# Designing an antibody Fv against a DUF2442 protein

The target was a DUF2442 domain-containing protein from Pseudomonadota.

Target sequence: MTISAKNVYFEKDCMWVELSDARTIGVPLVWFPRLVGASLEQLNQYELSPRGIHWDNLNEDISVEGLLKGQGDFGIFSKQSA

Starting Fv (heavy chain H: and light chain L:, each numbered sequentially): VH: EVQLVESGGGLVQPKGSLKLSCAASGFTLKYYAMNWVRQAPGKGLEWVARIKSYVEDYVTYYADSVKDRFTISRDDSQSMLYLQMNNLKTEDTAMYYCVRSFFEYWGQGTSVTVSS VL: DIQMTQSPASLSASVGETVTITCRASGNIDNQLAWFQQKQGKSPQLLVYNAKYLLDGVPSRFSGSGSGTQYSLKINSLQPEDFGSYYCQHDSDSSSTFGGGTKLEIK

Here is the predicted structure of the unmutated complex.
Amino acid sequence: MTISAKNVYFEKDCMWVELSDARTIGVPLVWFPRLVGASLEQLNQYELSPRGIHWDNLNEDISVEGLLKGQGDFGIFSKQSA
Amino acid sequence: EVQLVESGGGLVQPKGSLKLSCAASGFTLKYYAMNWVRQAPGKGLEWVARIKSYVEDYVTYYADSVKDRFTISRDDSQSMLYLQMNNLKTEDTAMYYCVRSFFEYWGQGTSVTVSS
Amino acid sequence: DIQMTQSPASLSASVGETVTITCRASGNIDNQLAWFQQKQGKSPQLLVYNAKYLLDGVPSRFSGSGSGTQYSLKINSLQPEDFGSYYCQHDSDSSSTFGGGTKLEIK
Repeated sequence: MTISAKNVYFEKDCMWVELSDARTIGVPLVWFPRLVGASLEQLNQYELSPRGIHWDNLNEDISVEGLLKGQGDFGIFSKQSA
Repeated sequence: EVQLVESGGGLVQPKGSLKLSCAASGFTLKYYAMNWVRQAPGKGLEWVARIKSYVEDYVTYYADSVKDRFTISRDDSQSMLYLQMNNLKTEDTAMYYCVRSFFEYWGQGTSVTVSS
Repeated sequence: DIQMTQSPASLSASVGETVTITCRASGNIDNQLAWFQQKQGKSPQLLVYNAKYLLDGVPSRFSGSGSGTQYSLKINSLQPEDFGSYYCQHDSDSSSTFGGGTKLEIK
């Protein structure tokens, strides 16, 4: 069973992704540098596919599987230092 | 640690063929688009080709200068990226770099010389 | 396709000086521009992404600016390790284009 994104919205410094298994996850925008600094209008121009979230306007493609494993554009983000 | 290690460069005659390899480690290749970038001796950087991740069905793109002569491919299960170069020309002489999707990691390059 | 025009092609400066390298795009690229440094005999290294954000570990004496079609990389108080070549880059879904490069040499 493949988990997909059903809806995406943005609040503060986070992207919120509603998943096909009824979870909603919050992801810091800094995980995806190409989204940082974009206007809300640009961020809302995404398209959903069975496997990912895509921004042709920002040249960003995000794997939902990768997102669930903590994968960001520059690598895996770990817990911040205590 | 992310590492990209290119291999397969060498001396080849015009109209010849060569296949470059890039071994990726320290990250899960399947989630990243991958690029080849080249640099002729004493010259600037030139993007050559891209292959998207499995998320975009491995769609490929090529610079006009290499279109129909070069083929980018990948094997995610073995963490390998390839560039098949056919009908080589002297202007293809360059250092070839394997580059991850956001250009944040580059290999050390492999040298290709196309000369009679 | 977007073309990138980078200037100057070469630049001589002394340690401690401030320099600016410019890059002009043939059309609006909406800050989708990166800057790279390449030292002699080494692979390029990413310095700036999205026109103005520094990659972690890049010294704060580097700064990127610009919008639309015109972008700049500024290096304040040059250090000996800053000499080398610099490239701007516009990256799109289907292609990528580098500027012609700027050689920054010690005066």

All structures and binding outcomes described here were computed, not measured.

## Round 1: H:Y31→Q

In simulations of the complex, the H:Y31→Q variant bound far less favorably than the starting design. The tyrosine, in CDR-H1, had rested against target S63, E65, G66 and Q71 and hydrogen-bonded to E65. Glutamine can also form hydrogen bonds, but it has no broad ring to lay over a small residue like glycine, which was probably the problem. The variant could not be placed reliably on the target, so its own contacts were unknown. H:Y31 stayed.

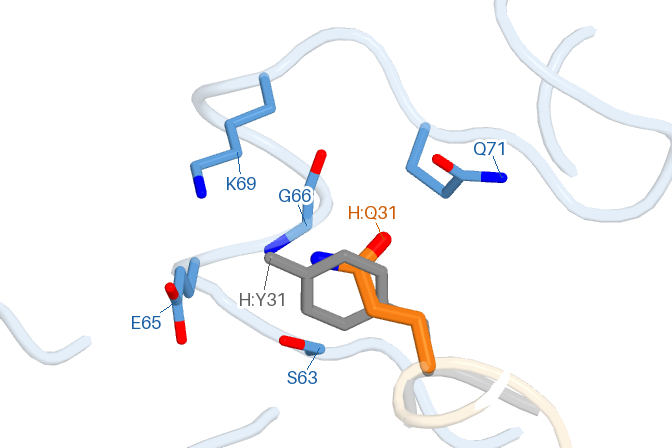
H:Y31→Q overlaid on the earlier pose, with the old side chain gray, the new one orange, and target S63, E65, G66, K69 and Q71 blue. In every panel, a dashed line is a polar contact in that particular model; the text counts only contacts that most of the models share.

## Round 2: L:L54→F

For the L:L54→F variant, predicted binding was far stronger than that of the starting design. This CDR-L2 leucine had made no consistent contact, and the phenylalanine only grazed target Q80, hardly enough to explain the gain.

The binding pose shifted, however. In CDR-H3, H:F102 picked up target F77, and H:E104 settled against target I76 and F77. Meanwhile, H:Y32 lost its hydrogen bonds to target Q71 and the G72 backbone, and H:V55 left target R51. The benefit may therefore have been indirect, through better coverage of hydrophobic residues in the target's C-terminal tail. This became the best design so far.

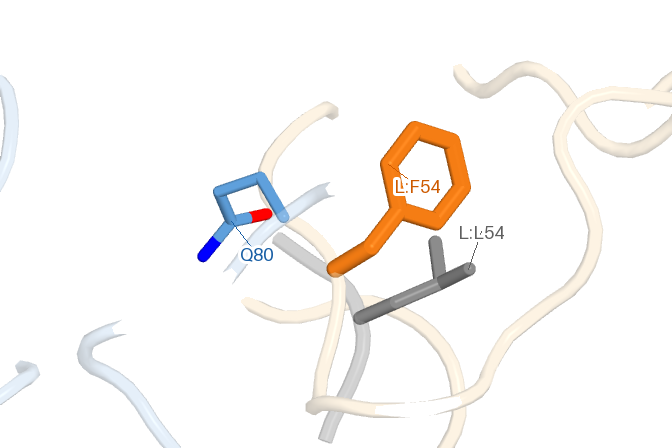
L:L54→F beside target Q80.

## Round 3: H:Y32→A/L:Y49→F

Relative to the best design so far, H:Y32→A/L:Y49→F greatly weakened the predicted association. H:Y32, in CDR-H1, had leaned on target Q71, while the framework residue L:Y49 lay against a hydrophobic patch of target P33, V36 and F77. One replacement removed a whole ring and the other only a hydroxyl. The ring was the bigger chemical loss, but with no dependable model of the complex and neither change tested alone, the blame could not be assigned. Both were dropped.

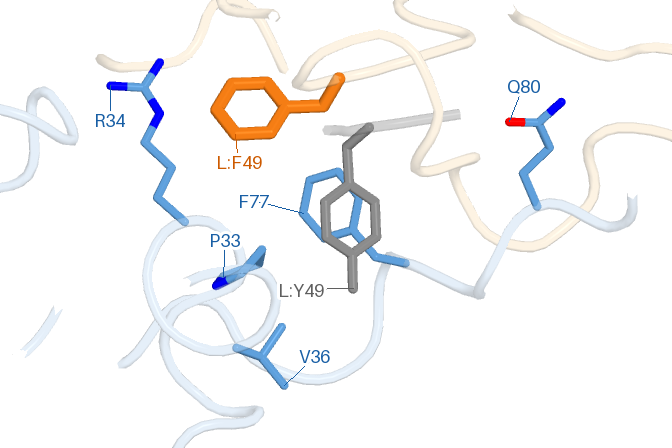
L:Y49→F with target P33, R34, V36, F77 and Q80.

## Round 4: L:Y49→L

The complex with the L:Y49→L variant was predicted to be much less tight than that of the best design so far. Leucine kept the position hydrophobic, yet no convincing binding geometry emerged. In this sequence background, the shorter side chain may have been unable to replace the tyrosine's reach across target P33, V36 and F77. The variant was set aside.

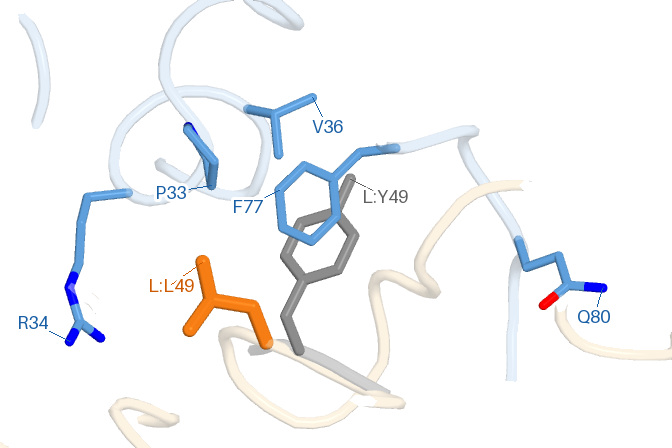
L:Y49→L among target P33, R34, V36, F77 and Q80.

## Round 5: L:Y49→R

Next to the best design so far, the L:Y49→R variant was predicted to bind far worse. Its position on the target was uncertain. Judging from the tyrosine's contacts, arginine would have brought a flexible, charged side chain to a nonpolar patch, with the like charge of target R34 nearby. It was not kept.

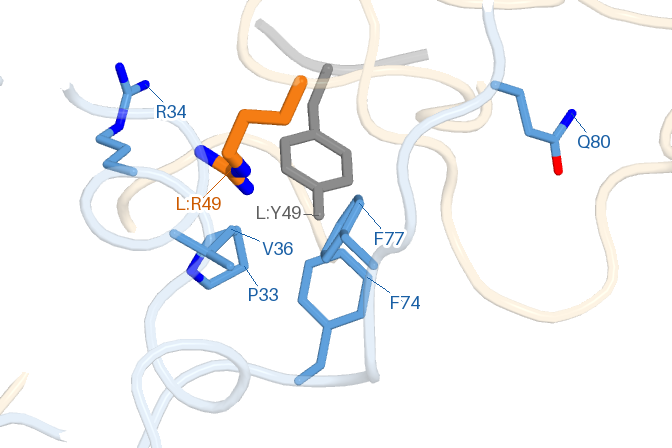
L:Y49→R with target P33, R34, V36, F74, F77 and Q80.

## Round 6: H:V55→E/L:N50→V

Carrying H:V55→E/L:N50→V, the Fv was expected to bind much worse than the best design so far. H:V55, in CDR-H2, had sat against target S63, and L:N50, in CDR-L2, had hydrogen-bonded to the backbone of target P33 and V36. A valine side chain cannot make those bonds, and the glutamate added negative charge near an acidic stretch of the target. Either could have hurt, and no trustworthy structure was available to distinguish them. Neither was carried forward.

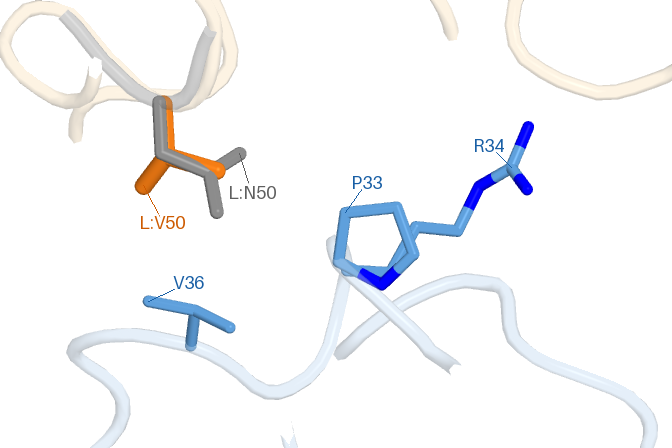
L:N50→V overlaid on the earlier pose, with target P33, R34 and V36.

## Round 7: L:Y49→D/L:D93→N

In simulations, the L:Y49→D/L:D93→N variant bound far less favorably than the best design so far. L:D93, in CDR-L3, had hydrogen-bonded through its backbone to target N59 and lain close to the like charge of target D61. Asparagine could in principle have eased that repulsion. Any such benefit was plausibly swamped by putting a short, charged aspartate against target P33, V36 and F77, although the changes were not separated and the variant had no well-defined pose. Both were discarded.

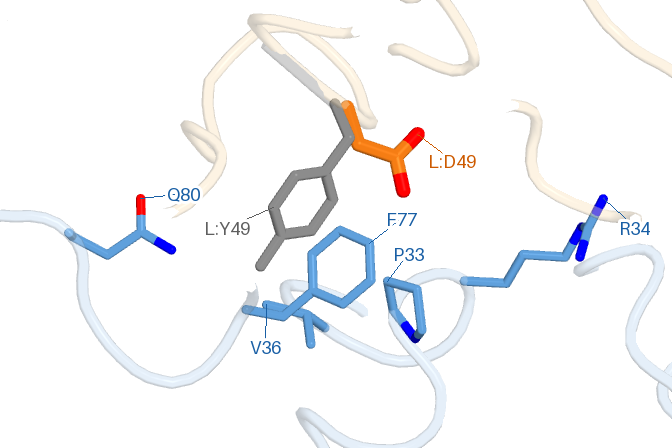
L:Y49→D overlaid on the earlier pose, with target P33, R34, V36, F77 and Q80.

## Round 8: L:D91→L

For the L:D91→L variant, computed binding was far weaker than that of the best design so far. This CDR-L3 aspartate had formed a salt bridge with target R34. Leucine has a similar branched shape but no charge, so it presumably left the arginine without its partner. The complex could not be modelled with confidence, and L:D91 stayed.

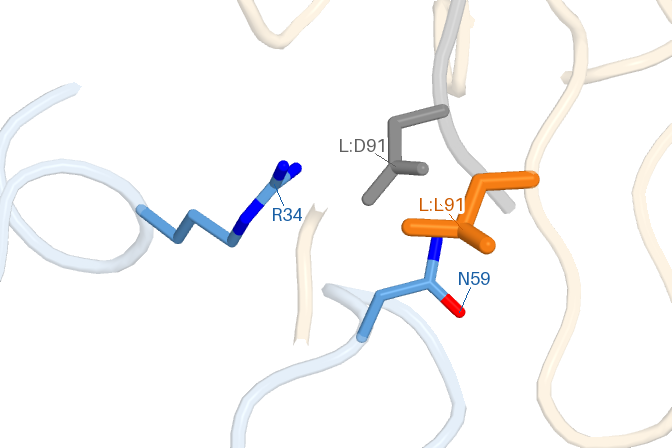
L:D91→L beside target R34 and N59.

## Round 9: H:E56→R

Relative to the best design so far, H:E56→R strengthened the predicted association. The CDR-H2 glutamate had hydrogen-bonded to target H54, but it also pressed against the negatively charged target D61. Arginine lay along target H54 and D61 and formed salt bridges with target D56 and D61. Turning a repulsion into an attraction was the likely source of the gain. H:E56→R joined L:L54→F in the best design so far.

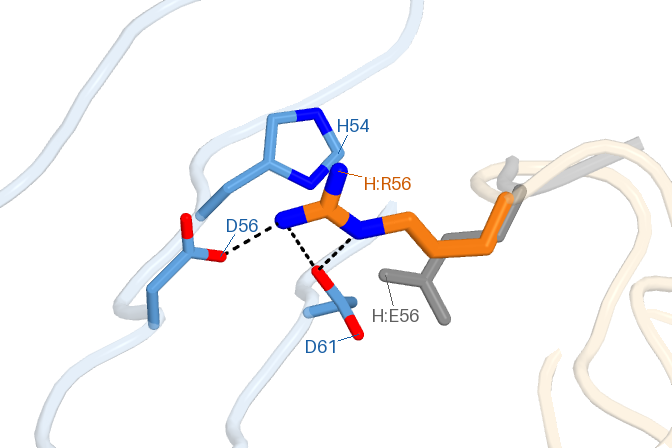
H:E56→R with target H54, D56 and D61.

## Round 10: L:S92→D

The modelled complex with the L:S92→D variant was about as tight as that of the best design so far. Serine and aspartate alike only brushed target N59 from CDR-L3, so the added charge apparently had little to act on. Elsewhere, H:Y31 gained a contact with target K69, without evident benefit. The serine was retained.

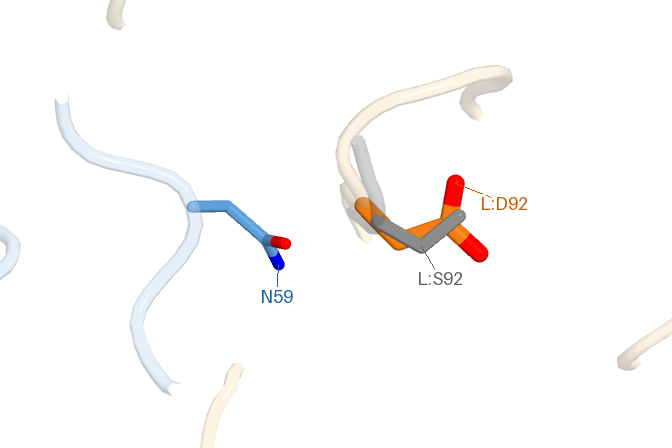
L:S92→D beside target N59.

## Round 11: L:D56→G

Next to the best design so far, the L:D56→G variant was predicted to bind about equally well. This CDR-L2 position kept its main-chain hydrogen bond to the backbone of target I76 but no longer rested against that residue. L:F54 also lost the contacts it had by then acquired with target Q80, S81 and A82. Those contacts seemed to be worth little, as did the aspartate side chain. The glycine was not adopted.

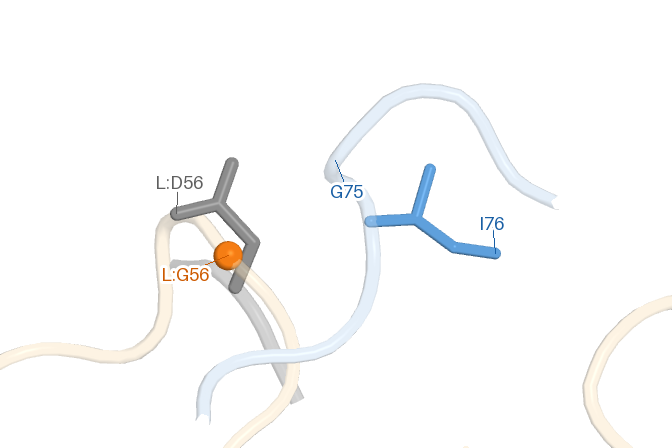
L:D56→G beside target G75 and I76.

## Round 12: L:Y49→L/L:D56→N

Carrying L:Y49→L/L:D56→N, the Fv was predicted to bind better than the best design so far. Leucine still touched target P33 and F77, but gave up the tyrosine's contact with target V36 and its hydrogen bond to the target S78 backbone. Asparagine kept the main-chain bond with target I76 and added hydrogen bonds to the backbone of target G75 and S78. Unlike aspartate, its side chain can donate to backbone carbonyls.

Elsewhere, H:V55 gained contacts with target R51, H54 and D61, while H:F102 and H:E104 lost target F77 and H:Y105 lost target I76.

The same leucine had fared badly in round 4. It now had both L:N56 and H:R56 for company, so its effect appeared to depend on context, and neither new replacement could be credited alone. Both were carried forward.

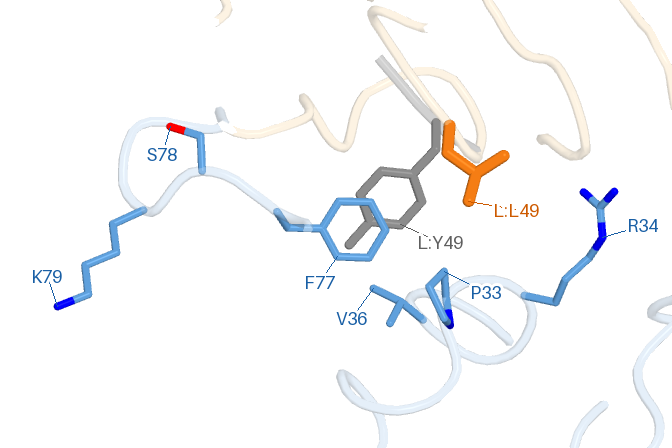
L:Y49→L with target P33, R34, V36, F77, S78 and K79.

## Round 13: L:F54→Y

In simulations, the L:F54→Y variant bound about as favorably as the best design so far. Both residues hydrogen-bonded through their main chain to target S78 and S81, and tyrosine added some packing against S81. With the backbone apparently doing the work, an extra hydroxyl had little to offer. Phenylalanine stayed.

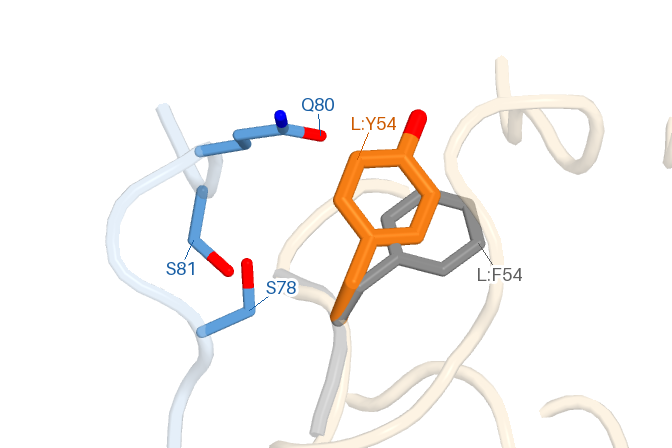
L:F54→Y with target S78, Q80 and S81.

## Round 14: L:F54→L/L:N56→D

For the L:F54→L/L:N56→D variant, computed binding was roughly on par with that of the best design so far. Both replacements restored starting residues. Leucine preserved the main-chain bonds to target S78 and S81, while aspartate kept the bond to target I76 but lost asparagine's bonds to target G75 and S78.

This argued against crediting round 12 simply to those extra hydrogen bonds. It also suggested that the phenylalanine, so helpful in round 2, was dispensable once H:R56 and L:L49 were present, though the two reversions could have offset each other. L:F54 and L:N56 were retained.

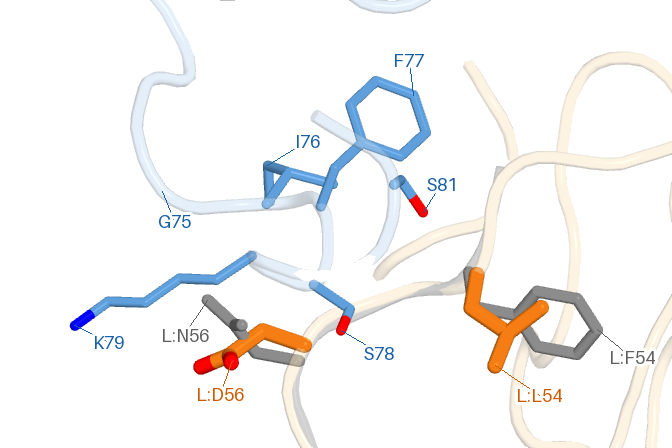
L:F54→L/L:N56→D with target G75, I76, F77, S78, K79 and S81.

## Round 15: H:F102→D

Relative to the best design so far, H:F102→D sharply weakened the predicted association. The CDR-H3 ring had nestled against target P33, R34 and D73. Aspartate gained a salt bridge with target R34, but lost the other packing and sat near the negative charges of target E60 and D73. H:Y32 also lost its hydrogen bond to target D73, and H:V55 its contact with target D61. The salt bridge probably could not repay the lost packing and added repulsion. H:F102 stayed.

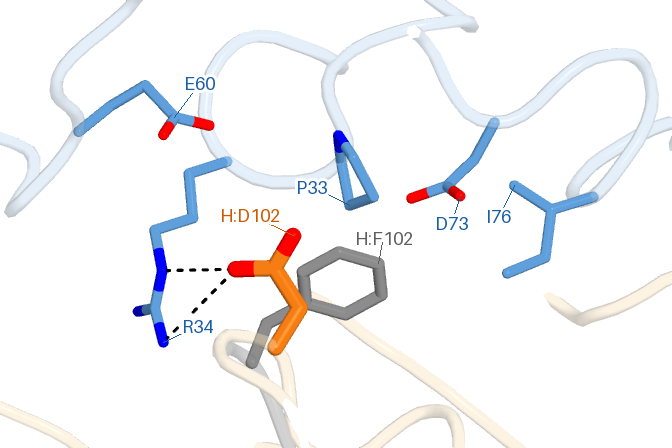
H:F102→D with target P33, R34, E60, D73 and I76.

## The resulting design

The overall best design came from round 12 and carried H:E56→R/L:Y49→L/L:L54→F/L:D56→N. It was predicted to bind far better than the start, and its interface was modelled with confidence.

Final sequence: VH: EVQLVESGGGLVQPKGSLKLSCAASGFTLKYYAMNWVRQAPGKGLEWVARIKSYVRDYVTYYADSVKDRFTISRDDSQSMLYLQMNNLKTEDTAMYYCVRSFFEYWGQGTSVTVSS VL: DIQMTQSPASLSASVGETVTITCRASGNIDNQLAWFQQKQGKSPQLLVLNAKYFLNGVPSRFSGSGSGTQYSLKINSLQPEDFGSYYCQHDSDSSSTFGGGTKLEIK

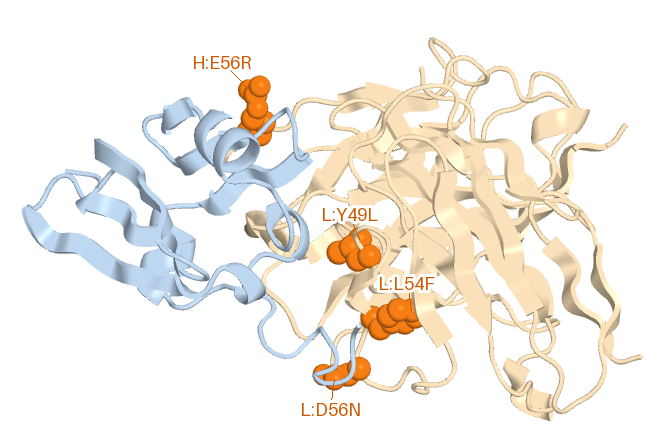
The whole final complex, with the target pale blue, the Fv pale orange, and side chains that differ from the start as orange spheres.

## What this target wants from a binder

The predictions favored aromatic rings at H:31, over target S63, G66 and Q71, and at H:102, against target P33, R34 and D73. They also favored matched charges, with arginine at H:56 facing target D56 and D61, and aspartate at L:91 facing target R34.

At L:49, the preference was for a side chain able to cover target P33 and F77, with tyrosine or leucine depending on the surrounding sequence. L:54 and L:56 held the target's tail largely through backbone hydrogen bonds and, like L:92, tolerated the alternatives tried in later designs. H:Y32, H:V55 and L:N50 looked worth keeping, though each was changed only as part of a pair.

The models argued against removing the rings at H:31 or H:102, making L:91 nonpolar, or putting charge at L:49. They also disfavored an acid at H:102, where reaching target R34 meant approaching target E60 and D73 as well.